# Side chains at the interface of a minibinder and a Streptomyces DNA-binding protein

The starting design was a helical minibinder of 77 residues, modelled against a DNA-binding protein from Streptomyces, possibly just one domain of it.

Target: MSIGTDAYRHWQGKAVRRPGDVTATTPLDWQVEKYREAERRLTLRHLPSAATGPTGRATAADALTQLALSESVRRTVLRRRGGTVHAALELGATWSEVAAALDCSPDEARAALRSYAEEQRQRHEDDLRVGQNPTGLSPGQYRSALALVDLADHERTPGTEQGPGA

Starting design: MSSVAKLFARRLAEVLEIEEEDAKEIAEDVIEDSGGILAEAFKRAEGETSYALDLLFDRFMRYVRPYLDRKIEEEER

Structure prediction before any mutation:
Amino acid sequence: MSIGTDAYRHWQGKAVRRPGDVTATTPLDWQVEKYREAERRLTLRHLPSAATGPTGRATAADALTQLALSESVRRTVLRRRGGTVHAALELGATWSEVAAALDCSPDEARAALRSYAEEQRQRHEDDLRVGQNPTGLSPGQYRSALALVDLADHERTPGTEQGPGA
Amino acid sequence: MSSVAKLFARRLAEVLEIEEEDAKEIAEDVIEDSGGILAEAFKRAEGETSYALDLLFDRFMRYVRPYLDRKIEEEER
């Protein structure tokens, strides 16, 4: 009856065969929930049939759905990585601490922030071009993000002397 | 409607695969159902980065599912 409730029922019943079947804006917890539904069915195939419930045994489609959702989740968290690096430095983490958390070099971590800042600069310009209230990084915010890239490996953002360990 | 509320409706349309005009109607209902929490949050989110809005959108969607669950139950009575 309602467009909203019909659409939501469609989402609940949607077969996910490829990561692209999940829109990029789909909330992470909605993705994880579908992933766990497929995982539960696969797990239950190892138990007596009385424990599987009314939906019956898992099929290859359940495994393929779990794979597609795992790739969708991976894309979502990777898309957010640069923003998380940016937030960490703003909150007083050092490049050495960020690099340790990512198990990479400080220069690899810097590249992630630099790439993020450029993407956010482009988003801001694109929003202005089409007359939307801008998101992303304004020119001043972009300059501030690039200044964070230039911090030394053990240097903290000014005003955050305590850092995450303190 | 604020620019963040418009973004919320647009992203809701993408998730539910419906027209943006229909998603705006649902978004307005969800905002009202939140008792003012979402309206205030949208005002405070003005000017945030794309990254921050992605995280906030995930949080805002936690108001959508219970609302739709209730509406489905009401339709089935």

The binder rested mainly on its first and fourth helices. Its Val15 and Met61 lay against the target's Pro27 and Trp30, while its Leu68 and Ile72 met the target's N-terminal helix around Tyr8. The binder's Asp58, Arg62 and Arg65 formed salt bridges with the target's Arg80, Asp29 and Glu33, respectively.

All structures and binding changes described here came from computation, not experiment. Each design made one substitution in the parent sequence, meaning the best binder so far, and was compared with it.

## Isoleucine in place of Val15

With isoleucine in place of Val15, in the binder's first helix, predicted affinity decreased. Valine had touched the target's Pro27 and Trp30, and isoleucine also reached Thr25 and Thr26. The extra carbon may have crowded this target loop, and valine stayed.

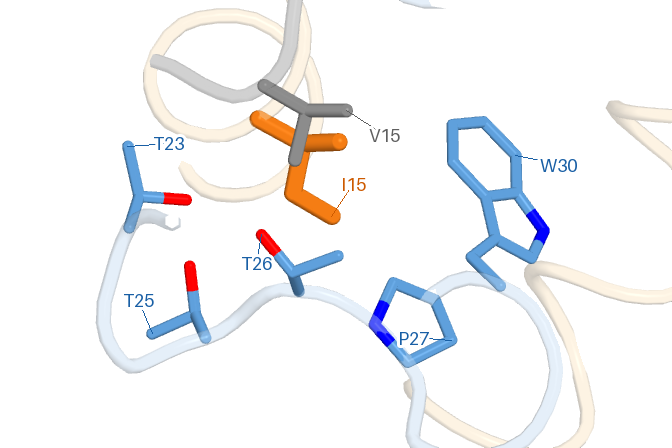
Isoleucine (orange) in place of Val15 (gray), with the target's Thr23, Thr25, Thr26, Pro27 and Trp30 in blue. The close-ups each come from a single predicted structure, whose polar contacts are dashed; only those that persist from model to model count as bonds in the text.

## Tryptophan in place of Phe57

Tryptophan in place of Phe57, in the fourth helix, decreased predicted affinity. It traded phenylalanine's contact with the target's Pro27 for a hydrogen bond to the backbone of Thr25. The binder's Asp58 also left Pro27, and its Glu14 lost a hydrogen bond to Thr25. The smaller ring, which was kept, probably fitted the proline better.

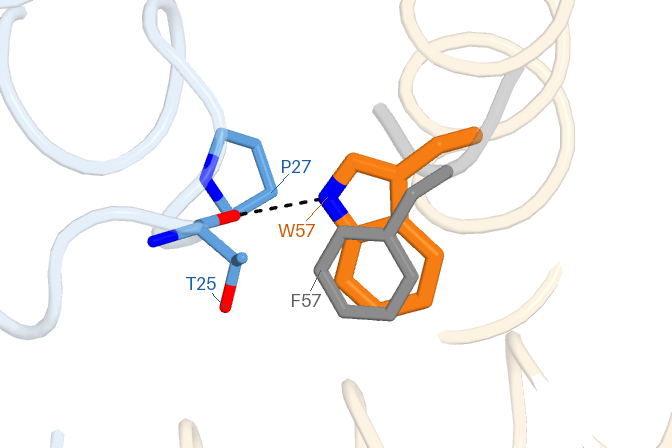
Tryptophan in place of Phe57, near the target's Thr25 and Pro27.

## Leucine in place of Ile72

Predicted affinity increased with leucine in place of Ile72, late in the fourth helix. Both side chains lay against the target's Thr5, Tyr8 and Arg9, so new partners did not explain the gain. Leucine branches farther from the backbone and generally suits helices better, which may have helped. This design became the parent sequence.

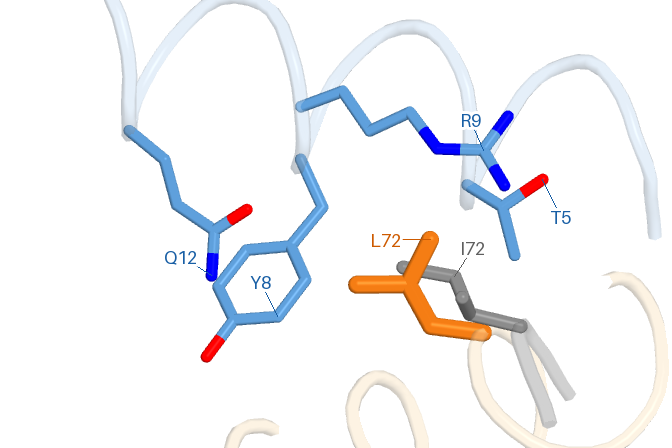
Leucine in place of Ile72, with the target's Thr5, Tyr8, Arg9 and Gln12.

## Isoleucine in place of Val15, alongside Leu72

In the new parent sequence, isoleucine in place of Val15 again decreased predicted affinity. It added the target's Thr26 to valine's contacts with Thr25, Pro27 and Trp30, while the binder's Ser3 lost a hydrogen bond to the target's Asn133. The repeated result suggested limited room here, and valine remained.

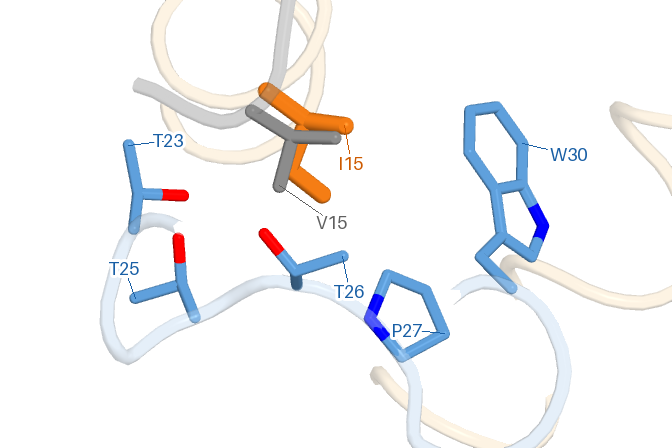
Isoleucine in place of Val15, beside the target's Thr23, Thr25, Thr26, Pro27 and Trp30.

## Asparagine in place of Arg10

Asparagine in place of Arg10, in the first helix, left predicted affinity about the same. Arginine had only grazed the target's Gln132, and the shorter asparagine found no lasting partner. Little seemed to depend on that contact, and the parent sequence stood.

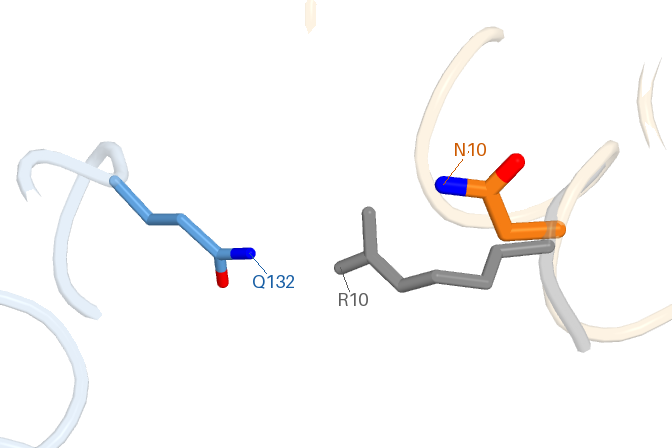
Asparagine in place of Arg10, with the target's Gln132.

## Methionine in place of Lys71

Predicted affinity held roughly steady with methionine in place of Lys71, in the fourth helix. Lysine had brushed the target's Met1 and Thr5, and methionine brushed only Thr5. A flexible chain appeared acceptable at this edge, charged or not. Lysine was retained.

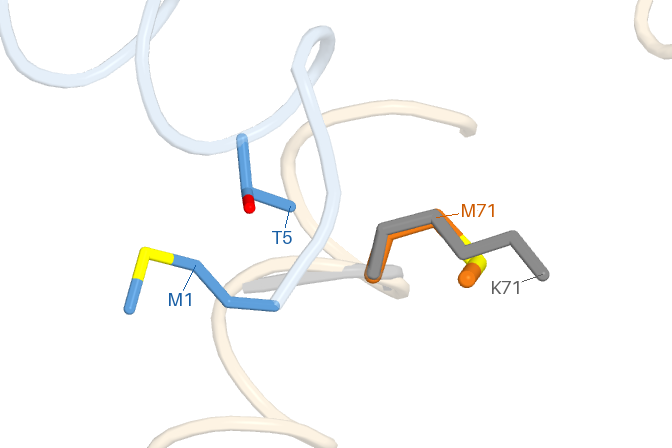
Methionine in place of Lys71, near the target's Met1 and Thr5.

## Phenylalanine in place of Lys71

Phenylalanine in place of Lys71 decreased predicted affinity sharply and was discarded. The ring settled against the target's Met1 and Thr5, which lysine had hardly reached. The binder's Val15 lost contact with the target's Thr25 and Pro27, but that had also happened with methionine, so it was a poor explanation. Perhaps a rigid ring could not adjust as the flexible chains did.

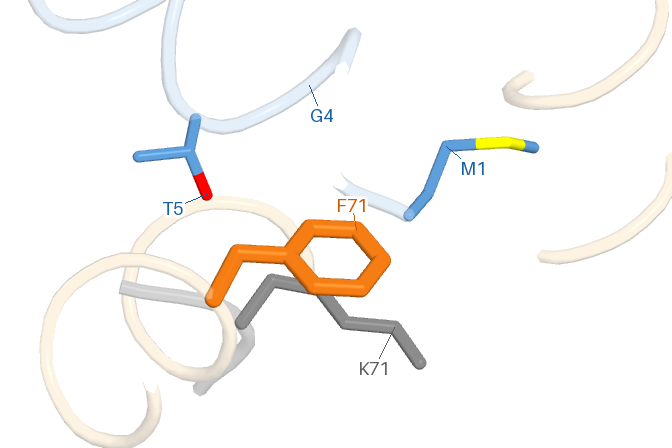
Phenylalanine in place of Lys71, with the target's Met1, Gly4 and Thr5.

## Valine in place of Glu25

Valine in place of Glu25, in the second helix, made little difference to predicted affinity. Glutamate had leaned on the target's Met1, whereas valine made no consistent contact. That touch at the tip of the target chain was apparently dispensable. The substitution was not adopted.

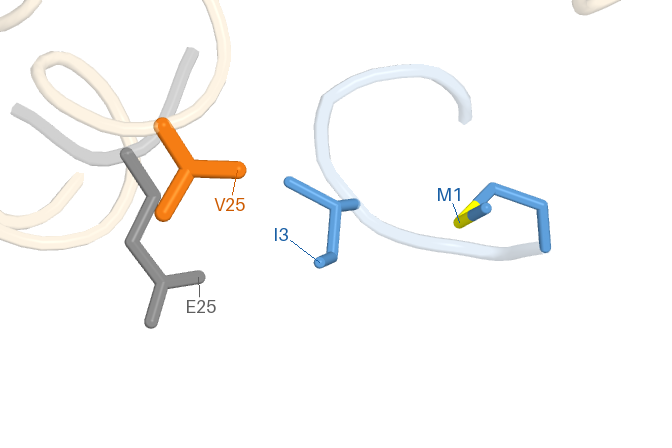
Valine in place of Glu25, near the target's Met1 and Ile3.

## Methionine in place of Ile18

With methionine in place of Ile18, in the loop after the first helix, predicted affinity increased. Isoleucine had only skimmed the target's Ile3 and Ala7, but methionine rested properly on Ala7. The binder's Leu16 also gained the target's Trp11, although its Val15 shifted from the target's Thr25 and Pro27 to Thr26. A longer, unbranched chain plausibly reached this nonpolar surface more easily. Met18 joined Leu72 in the parent sequence.

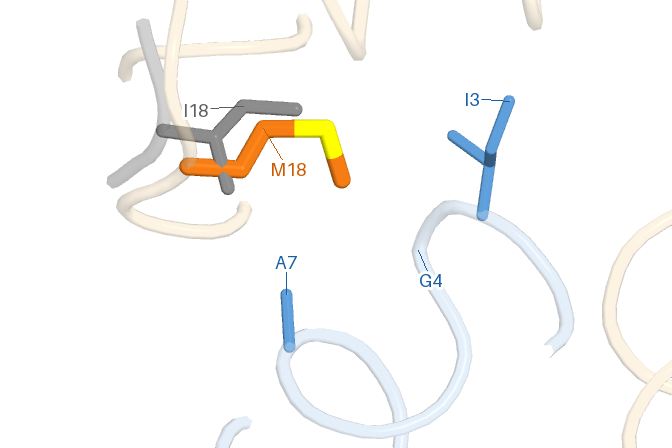
Methionine in place of Ile18, with the target's Ile3, Gly4 and Ala7.

## Leucine in place of Arg65

Predicted affinity decreased with leucine in place of Arg65, in the fourth helix. Arginine had lain along the target's Trp30 while forming a salt bridge with Glu33. Leucine kept Trp30 and added Tyr8, but could not pair with the acid. Losing that pairing likely outweighed the added nonpolar contact, and arginine stayed.

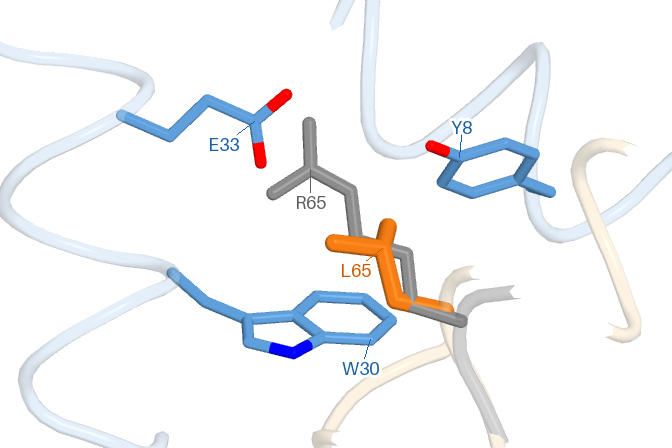
Leucine in place of Arg65, among the target's Tyr8, Trp30 and Glu33.

## Phenylalanine in place of Leu68

Phenylalanine in place of Leu68, also in the fourth helix, increased predicted affinity. In the parent sequence, leucine had contacted only the target's Tyr8, while the ring spanned Gly4, Thr5 and Tyr8. The binder's Val64 also met the target's Trp30. Glycine leaves an opening on a helix surface, which a flat, nonpolar ring may have covered well. Phe68 was carried forward.

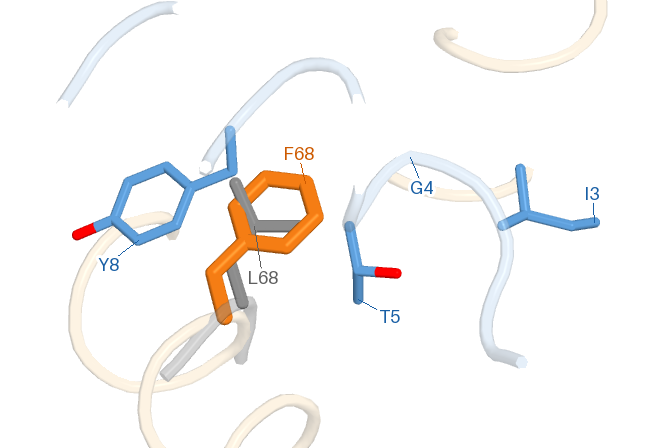
Phenylalanine in place of Leu68, with the target's Ile3, Gly4, Thr5 and Tyr8.

## Threonine in place of Ser50

Predicted affinity was essentially unchanged by threonine in place of Ser50, near the start of the fourth helix. Serine had hydrogen-bonded to the target's Gln120, Arg123 and Thr135. Threonine kept the bonds to Gln120, lost the others and nestled against Gln120 and Arg123, while the binder's Thr49 gained a hydrogen bond to the target's Tyr116. The trade seemed even, and serine remained.

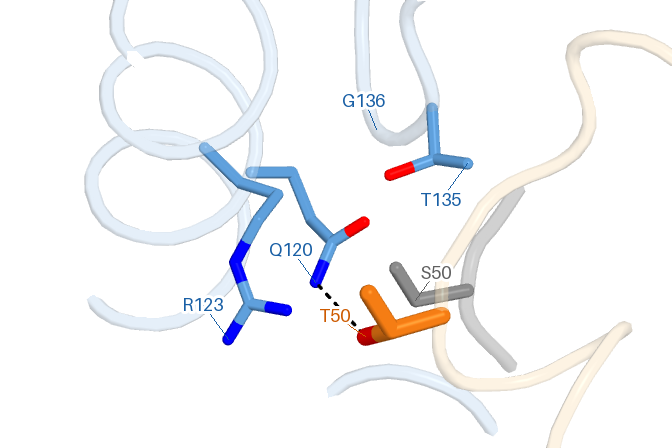
Threonine in place of Ser50, with the target's Gln120, Arg123, Thr135 and Gly136.

## Serine in place of Arg10

Serine in place of Arg10 had no clear effect on predicted affinity and was not kept. Neither residue held a persistent contact with the target. As with asparagine, the result suggested that this position lay outside the working interface.

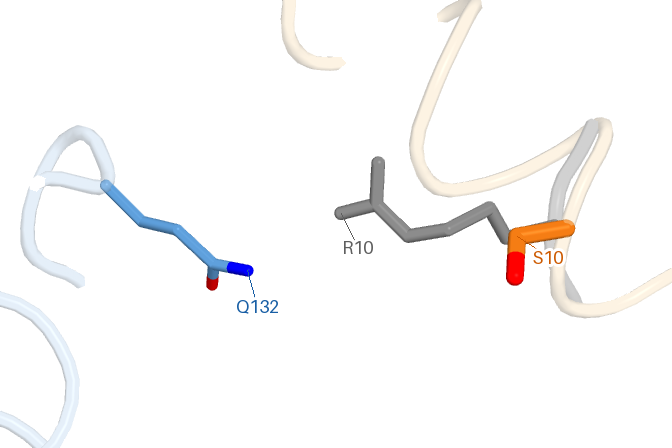
Serine in place of Arg10, with the target's Gln132.

## Tyrosine in place of Phe68

Tyrosine in place of Phe68 brought a large decrease in predicted affinity. The ring still covered the target's Gly4, Thr5 and Tyr8, but the binder's Asp69 lost its hydrogen bond to Tyr8. Farther away, the binder's Ser50 lost its backbone bond to the target's Gln120. Tyrosine adds only a hydroxyl, which may have lacked room or a polar partner and so shifted the binder. Phenylalanine stayed.

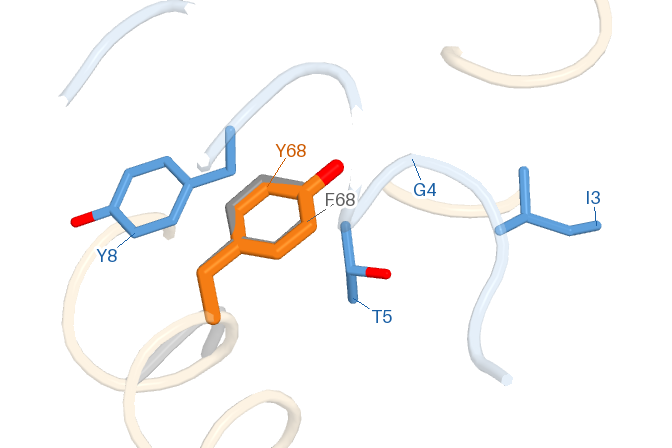
Tyrosine in place of Phe68, beside the target's Ile3, Gly4, Thr5 and Tyr8.

## Aspartate in place of Ser50

With aspartate in place of Ser50, predicted affinity stayed about level. Aspartate preserved the hydrogen bonds to the target's Gln120, exchanged the one to Arg123 for a salt bridge and lost the one to Thr135. The cost of removing water from the charges may have offset their attraction. Serine was kept.

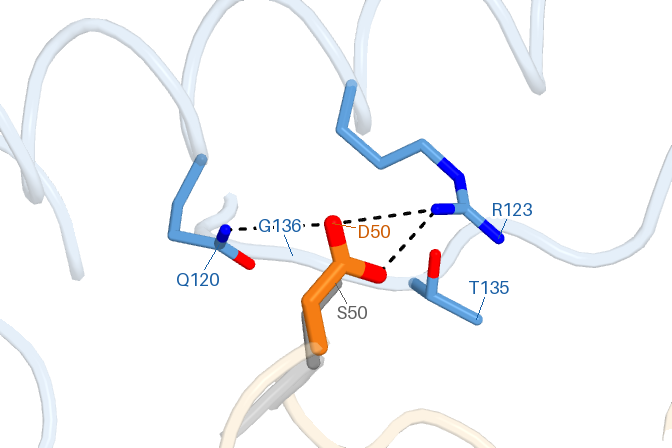
Aspartate in place of Ser50, with the target's Gln120, Arg123, Thr135 and Gly136.

## The final design

The best design combined Met18, Phe68 and Leu72. Its predicted affinity was far higher than that of the starting design, and its interface was modelled with confidence.

Final design: MSSVAKLFARRLAEVLEMEEEDAKEIAEDVIEDSGGILAEAFKRAEGETSYALDLLFDRFMRYVRPYFDRKLEEEER

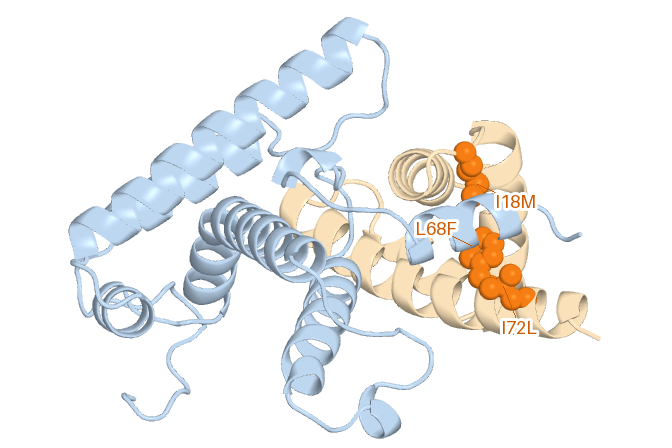
The final complex, with the target pale blue, the binder pale orange and the side chains that differ from the start as orange spheres.

## What this target wants from a binder

The predictions favored well-fitted nonpolar side chains against the target's N-terminal helix: methionine at binder position 18 on Ala7, phenylalanine at 68 across Gly4, Thr5 and Tyr8, and leucine at 72 against Thr5, Tyr8 and Arg9. Around the target's Pro27 and Trp30, they favored keeping the binder's Val15 and Phe57, along with Arg65 for its salt bridge to the target's Glu33. The binder's Leu16, Tyr51, Asp58, Met61, Arg62 and Glu75 also contributed to the modelled interface, though they were never varied.

Binder position 50 accepted serine, threonine or aspartate, all small residues that bonded to the target's Gln120, and positions 10 and 25 were indifferent to the substitutions tried. The predictions argued against extra bulk at 15 and 57, leucine at 65, a hydroxyl on the ring at 68 and phenylalanine at 71, even where these added contacts.